Changing a minibinder against a PTS EIIA type-2 domain

The target, a PTS EIIA type-2 domain-containing protein from an Elusimicrobiota bacterium: MTEQKAVSISEILRCENVIIKEDGFKDIGDLIDFGLSFIISKYEDSNKPELNIIKEKIEKSPSFYTVFENGLFIPHLKLENISEFKSVLIVTPKPVKDEKTNHNIYITFMLFSPMTKNFFEKHLNILSTITMIFKDSVIKGVIKLKNSSDICSYIKSIERNE

The starting binder, 89 residues long: SIFERAKKIIKERLKKELGLTDEEVYGVDLPSIMMLFNSFVVNAEKPFSEEEIDKLIDEMMDFVIEEIKKGEFTLEKLQEFLEEWRKKR

The two are predicted to dock like this:
């Protein structure tokens, strides 16, 4: 009888985890490293995952690196020993170029998902929601906003109207 | 919705035509396939009709399943397929 409720962006992304990096990053590797460090910092000290182990899992996950032509990047990974989604939204008005695809990255939504079976469908649903919300017009709007609070409010308003 | 209907169709085709369990379907990168499909549809200059969506799903999944069976599927190839499909629209 458990309902498969749609997971909204506002349920997995706290406004304090919306980060604007106006000067961008040197490359996609630096962008990823920043996002990883940010998410890991949200763990209690006793439960912090080791960065080397996470990077090994990333190397085995080619879909982690898929960059969309509209400037959306959704690096995502399933992790053991977490019980809730962890995420960060990184906005780079000065885009980060993905040299593999030649695409410019303006929005990075990094997502860590629990590996338990009841999260498989939620994981799919939230990834689908992210791609539907962050269409071209939304990305262009987000990169013009000057603070995280405005970005967070804008995303919430779009999600309510969908 | 269009996206929920597409998700059901894509998942069922992968399971049926590749002989996969519910768990195994995620191993053929179902979330990434859905992300590419969703991005392609929402960023179209002209909205797709239901008939166009059905045609896209059928042709895209014919391609994906054939490439998986050959062991040659990559998300880059799916992106290229979608770009070529857009040009023929």
């Amino acid at each position: 009888m458990t309902e498969q409720k749609a997971v909204s962006i506002s349920e997995i992304l706290r406004c304090e985890n919306v980060i604007i990096k106006e000067d961008g990053f040197k490359d996609i590797g630096d962008l990823i490293d920043f996002g990883l460090s940010f998410i890991i910092s949200k763990y209690e000290d006793s439960n912090k995952p080791e960065l080397n182990i996470i990077k090994e899992k990333i190397e085995k996950s080619p879909s982690f690196y898929t960059v969309f032509e509209n400037g959306l990047f959704i690096p995502h990974l399933k992790l053991e020993n977490i019980s809730e989604f962890k995420s960060v939204l990184i906005v780079t008005p000065k885009p980060v170029k993905d040299e593999k695809t030649n695409h410019n990255i303006y929005i990075t939504f990094m997502l860590f998902s629990p590996m338990t079976k009841n999260f498989f469908e939620k994981h799919l649903n939230i990834l689908s929601t992210i791609t539907m919300i962050f269409k071209d017009s939304v990305i262009k709007g987000v990169i013009k906003l000057k603070n995280s609070s405005d970005i967070c409010s804008y995303i919430k308003s779009i999600e309510r109207n969908e | 919705s269009i996206f929920e209907r597409a998700k059901k169709i894509i998942k069922e085709r992968l399971k049926k035509e590749l002989g996969l369990t519910d768990e195994e379907v995620y191993g053929v990168d179902l979330p990434s396939i859905m992300m590419l499909f969703n991005s392609f549809v929402v960023n179209a200059e002209k909205p797709f009709s239901e008939e166009e969506i059905d045609k896209l799903i059928d042709e895209m999944m014919d391609f994906v399943i054939e490439e998986i069976k050959k062991g040659e599927f990559t998300l880059e190839k799916l992106q290229e397929f979608l770009e070529e499909w857009r040009k023929k629209r």

The site combines a helical stretch of the target, including L124, L127, S128, T131 and M132, with a loop carrying F68 and a strand carrying H76. The binder meets it mainly through helix 3, with further contacts from helices 1, 2 and 5. All the structures and binding outcomes here are computed, not measured.

1. Our first mutant, E23K/Y26V/M35N, ranks far worse than the starting design. It has no reliable pose, so we can only read the old contacts. Binder E23 touches target K117, Y26 covers target F120 and L124, and M35 lies against target F68, H76, L127 and T131. Adding charge repulsion and removing hydrophobic bulk could both hurt, but we cannot separate them.

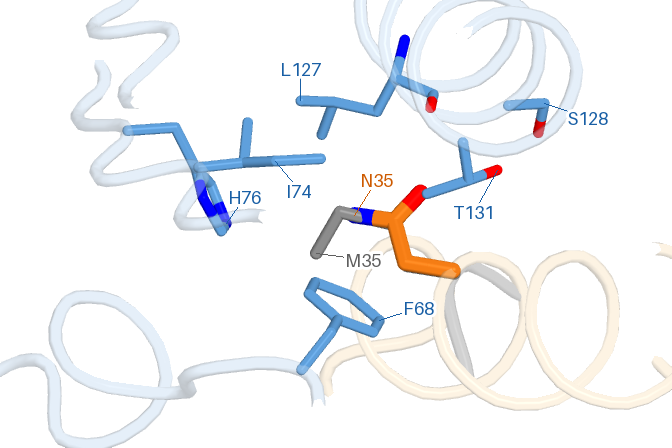
M35N laid onto the earlier pose near target F68, H76, L127 and T131, with the old side chain gray, the new one orange and target residues blue. Only one of the repeated predictions is pictured each time, with dashes for its possible hydrogen bonds; the discussion ignores those that don't recur across predictions.

2. With S39T, the modelled interaction is essentially unchanged. Serine and threonine both rest against target F68, and the extra methyl group brings no evident benefit. The starting design remains the incumbent, our best so far.

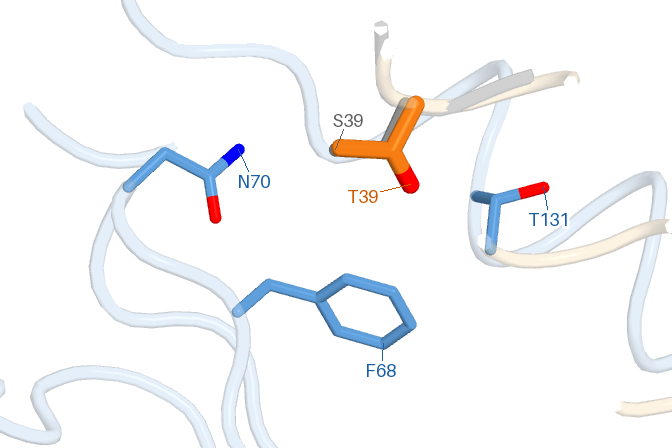
S39T beside target F68, N70 and T131.

3. L30Y/N43I/L75F is predicted to weaken binding. Binder positions 30 and 75 keep their partners, target L124 and S63. Isoleucine at 43 loses asparagine's hydrogen bond to the backbone of target D136 and leaves K135 for E69 and N70. New contacts elsewhere apparently fail to compensate, though no single change can be blamed.

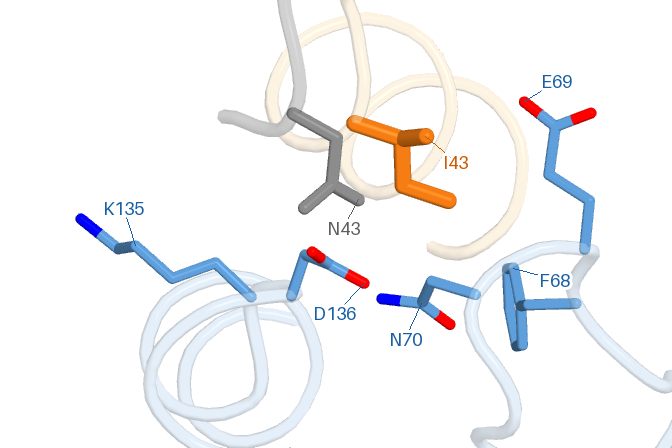
N43I among target E69, N70, K135 and D136.

4. S32N/L36H/S39T ranks better and becomes the incumbent. Binder S32 only grazes the target, whereas the longer N32 hydrogen-bonds to target H76. H36 and T39 maintain the packing against target F68. Since S39T alone was neutral, the gain probably involves the new bond, the histidine ring, or the combination.

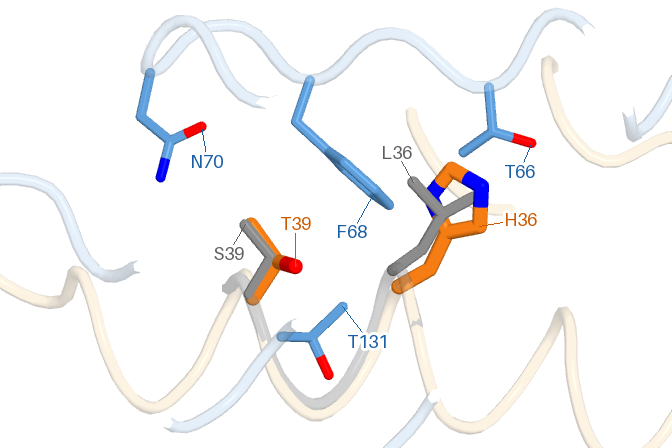
S39T and L36H near target T66, F68 and N70.

5. S1T/K8R/E23D is expected to be a weaker binder. Binder positions 1 and 8 make no lasting target contact before or after. The shorter D23 keeps the salt bridge to target K117 but no longer reaches F120, which may or may not contribute.

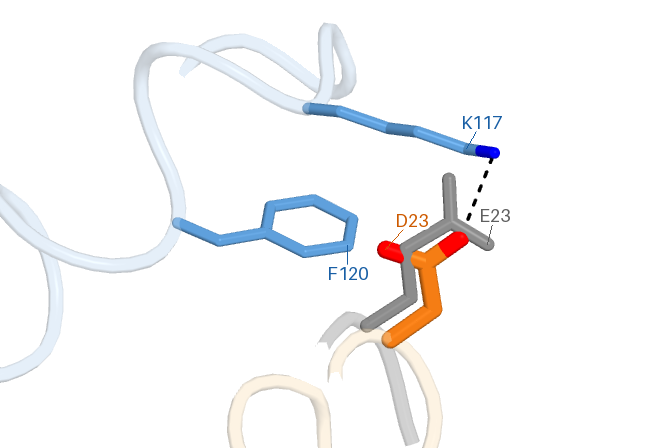
E23D beside target K117 and F120.

6. S1T alone also ranks worse. Neither residue holds a steady contact with the target, so the contacts offer no explanation. It does caution us against blaming D23 for the previous result.

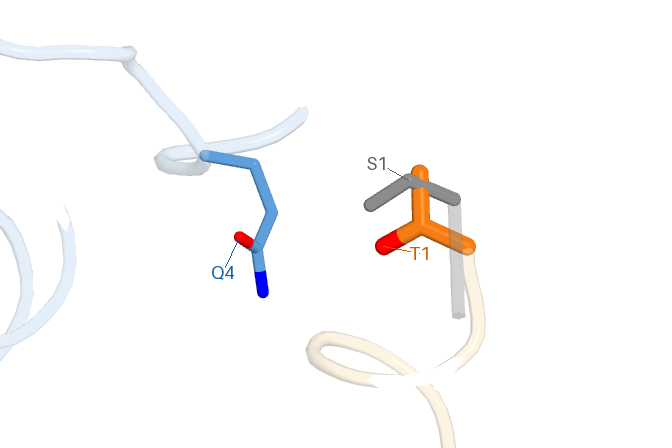
S1T with target Q4.

7. With M34N, the modelled interaction gets stronger, and we carry this change forward. Asparagine keeps methionine's contact with target L124 and adds a hydrogen bond to target S128. A small amide seems well suited to this border between a hydrophobic side chain and a hydroxyl, even though binder M35 loses touch with target H76.

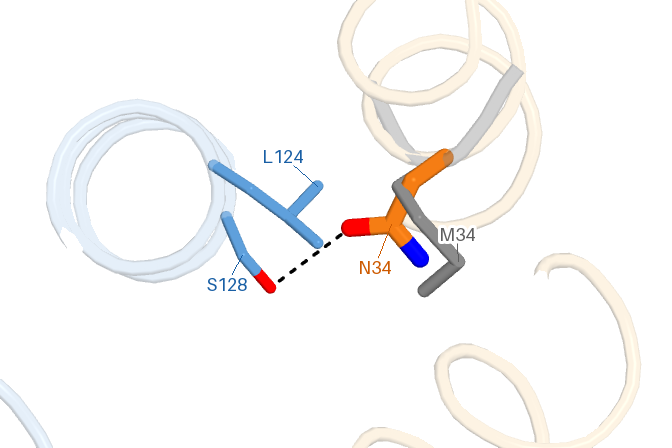
M34N next to target L124 and S128.

8. D29N leaves the ranking about where it was, and the incumbent stays. Neither side chain engages the target consistently, so this charge appears to matter little.

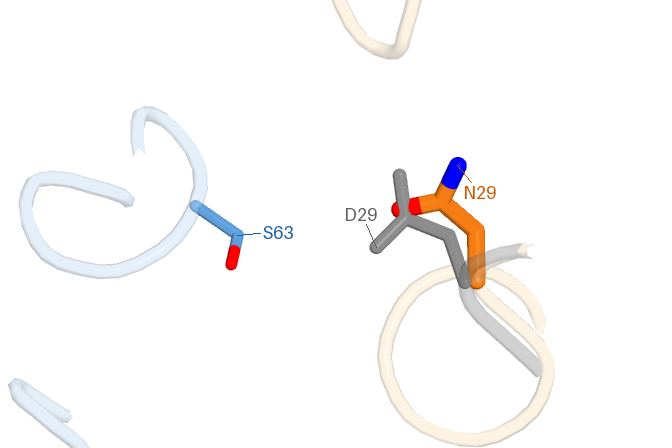
D29N near target S63.

9. D29H/N34I/M35F is predicted to weaken binding sharply. The model cannot place this mutant with confidence. Isoleucine cannot make binder N34's side-chain hydrogen bond to target S128, and a rigid phenylalanine may fit poorly where flexible M35 meets target L127 and T131. Both are guesses, with three changes made together.

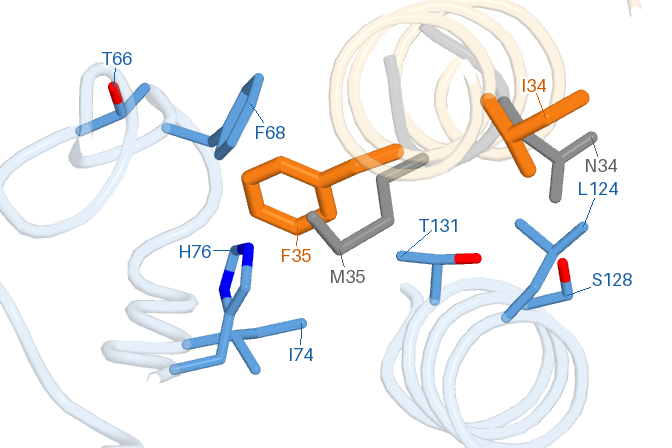
M35F and N34I with target F68, L124, S128 and T131.

10. V42D ranks far worse. In the incumbent, binder V42 leans on target K135, and you might expect aspartate to form a salt bridge there. Instead, no dependable pose emerges. Valine probably uses the lysine's hydrocarbon stem, where a partly buried carboxylate would be costly.

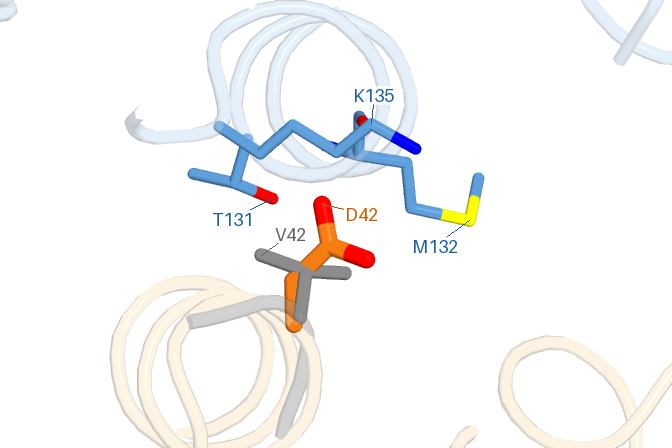
V42D laid onto the earlier pose beside target T131, M132 and K135.

11. For K7R/T39N/R86S, the modelled interaction gets weaker. Binder R7 still touches target L124, but its hydrogen bond moves from N125 to S128. N39 stays against target F68 and adds a bond to N70, while position 86 has no steady partner in either model. Binder N38 loses contact with target M132. The cause is unclear, but extra hydrogen bonds evidently do not guarantee a better rank.

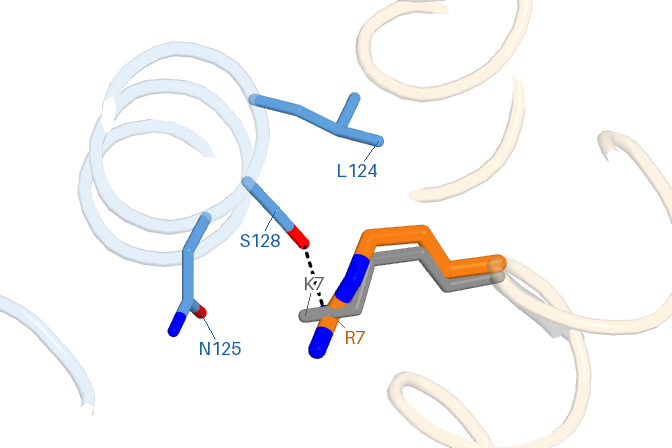
K7R near target L124, N125 and S128.

12. E23Y ranks about level with the incumbent and is not kept. Tyrosine gives up the salt bridge to target K117 but still lies against that residue, suggesting that the charge pair is dispensable.

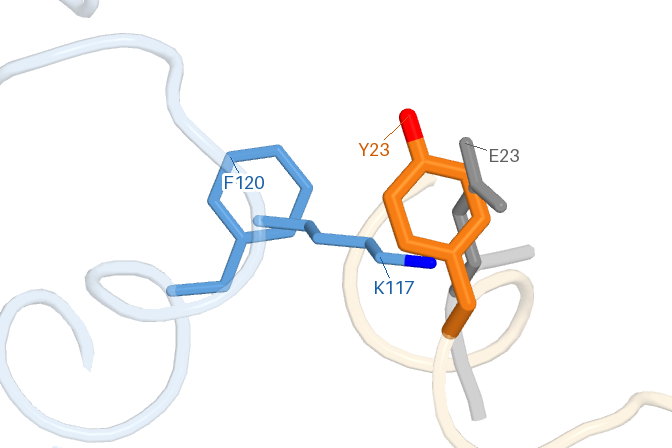
E23Y beside target K117 and F120.

13. Y26R/M35V/V42D is expected to be a much weaker binder. Again the pose is uncertain. The mutant removes binder Y26's ring from target F120, E121 and L124, and shortens the side chain facing target L127 and T131. But V42D alone already caused a large drop, so we learn little about the other two.

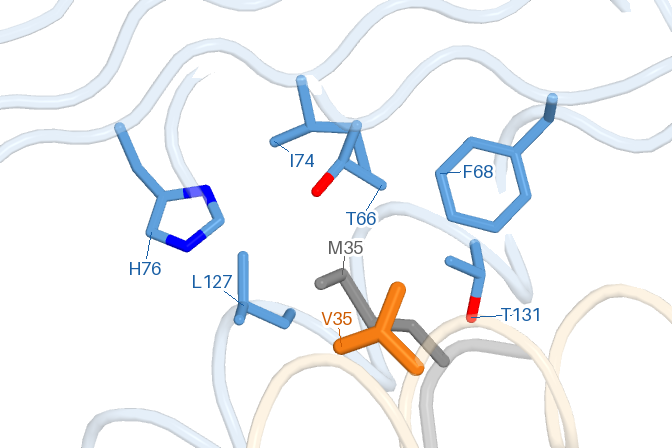
M35V among target F68, I74, L127 and T131.

14. L30Y by itself ranks far worse. Tyrosine still contacts target L124, but binder P31 loses target H123, and binder N38 loses its hydrogen bond to the backbone of target S128. The larger ring plausibly nudges helix 3 out of position. This change may also have contributed to mutant 3's decline.

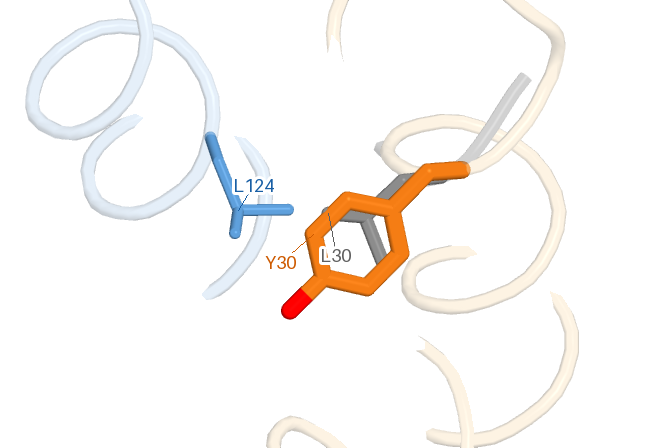
L30Y against target L124.

15. I53A/Q79E/K88R is predicted to strengthen binding and becomes the incumbent. None of the new side chains contacts the target steadily, and of the old ones only binder Q79 brushes target V67. The contacts do not account for the gain, and we cannot credit any one change.

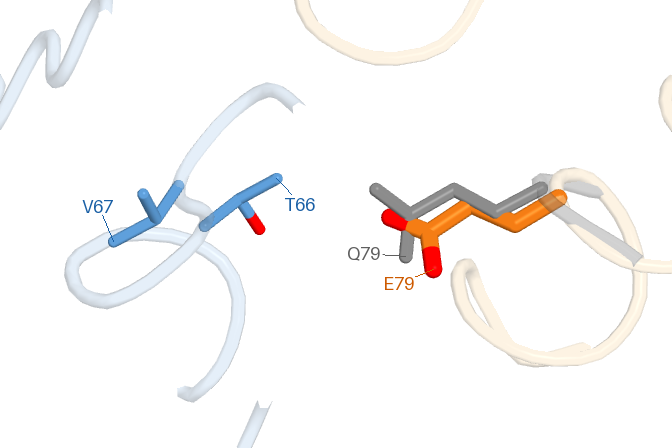
Q79E near target T66 and V67.

That last mutant is the best overall. It carries S32N/M34N/L36H/S39T/I53A/Q79E/K88R, ranks far better than the start, and has a confidently predicted interface.

Its sequence: SIFERAKKIIKERLKKELGLTDEEVYGVDLPNINMHFNTFVVNAEKPFSEEEADKLIDEMMDFVIEEIKKGEFTLEKLEEFLEEWRKRR

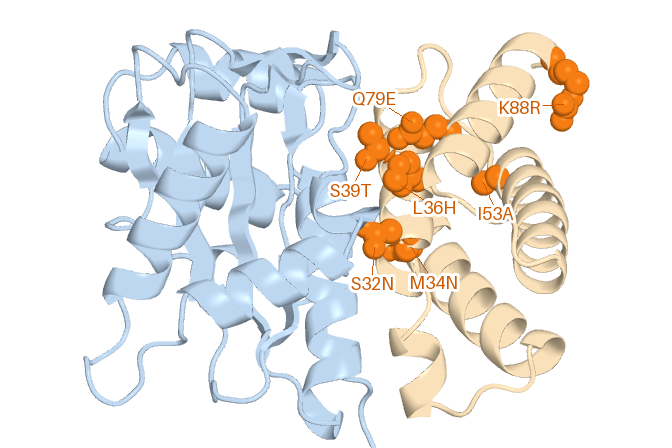
The final complex, with the target pale blue, the binder pale orange and side chains that differ from the start as orange spheres.

So what does this target want? The predictions favor a binder whose helix 3 combines compact hydrophobic packing with neutral hydrogen-bonding groups. Binder L30 and P31, helped by Y26, cover target L124. M35 meets target L127 and T131, and V42 meets target K135. H36 and T39 rest on target F68, with serine also tolerated at 39 in the starting design.

Amides supply much of the polar side. Binder N34 bonds to target S128, the clearest single gain. N38 bonds to target S128 and T131, N43 to the backbone of target D136, and N32, in the final model, to target S63.

The predictions argue most clearly against tyrosine at binder position 30 and aspartate at 42, and, for no visible reason, also disfavor threonine at 1. Keeping Y26 and M35 looks prudent, although their replacements were only tried alongside other changes. Positions 23 and 29 appear more forgiving, as each can lose its negative charge with little predicted effect.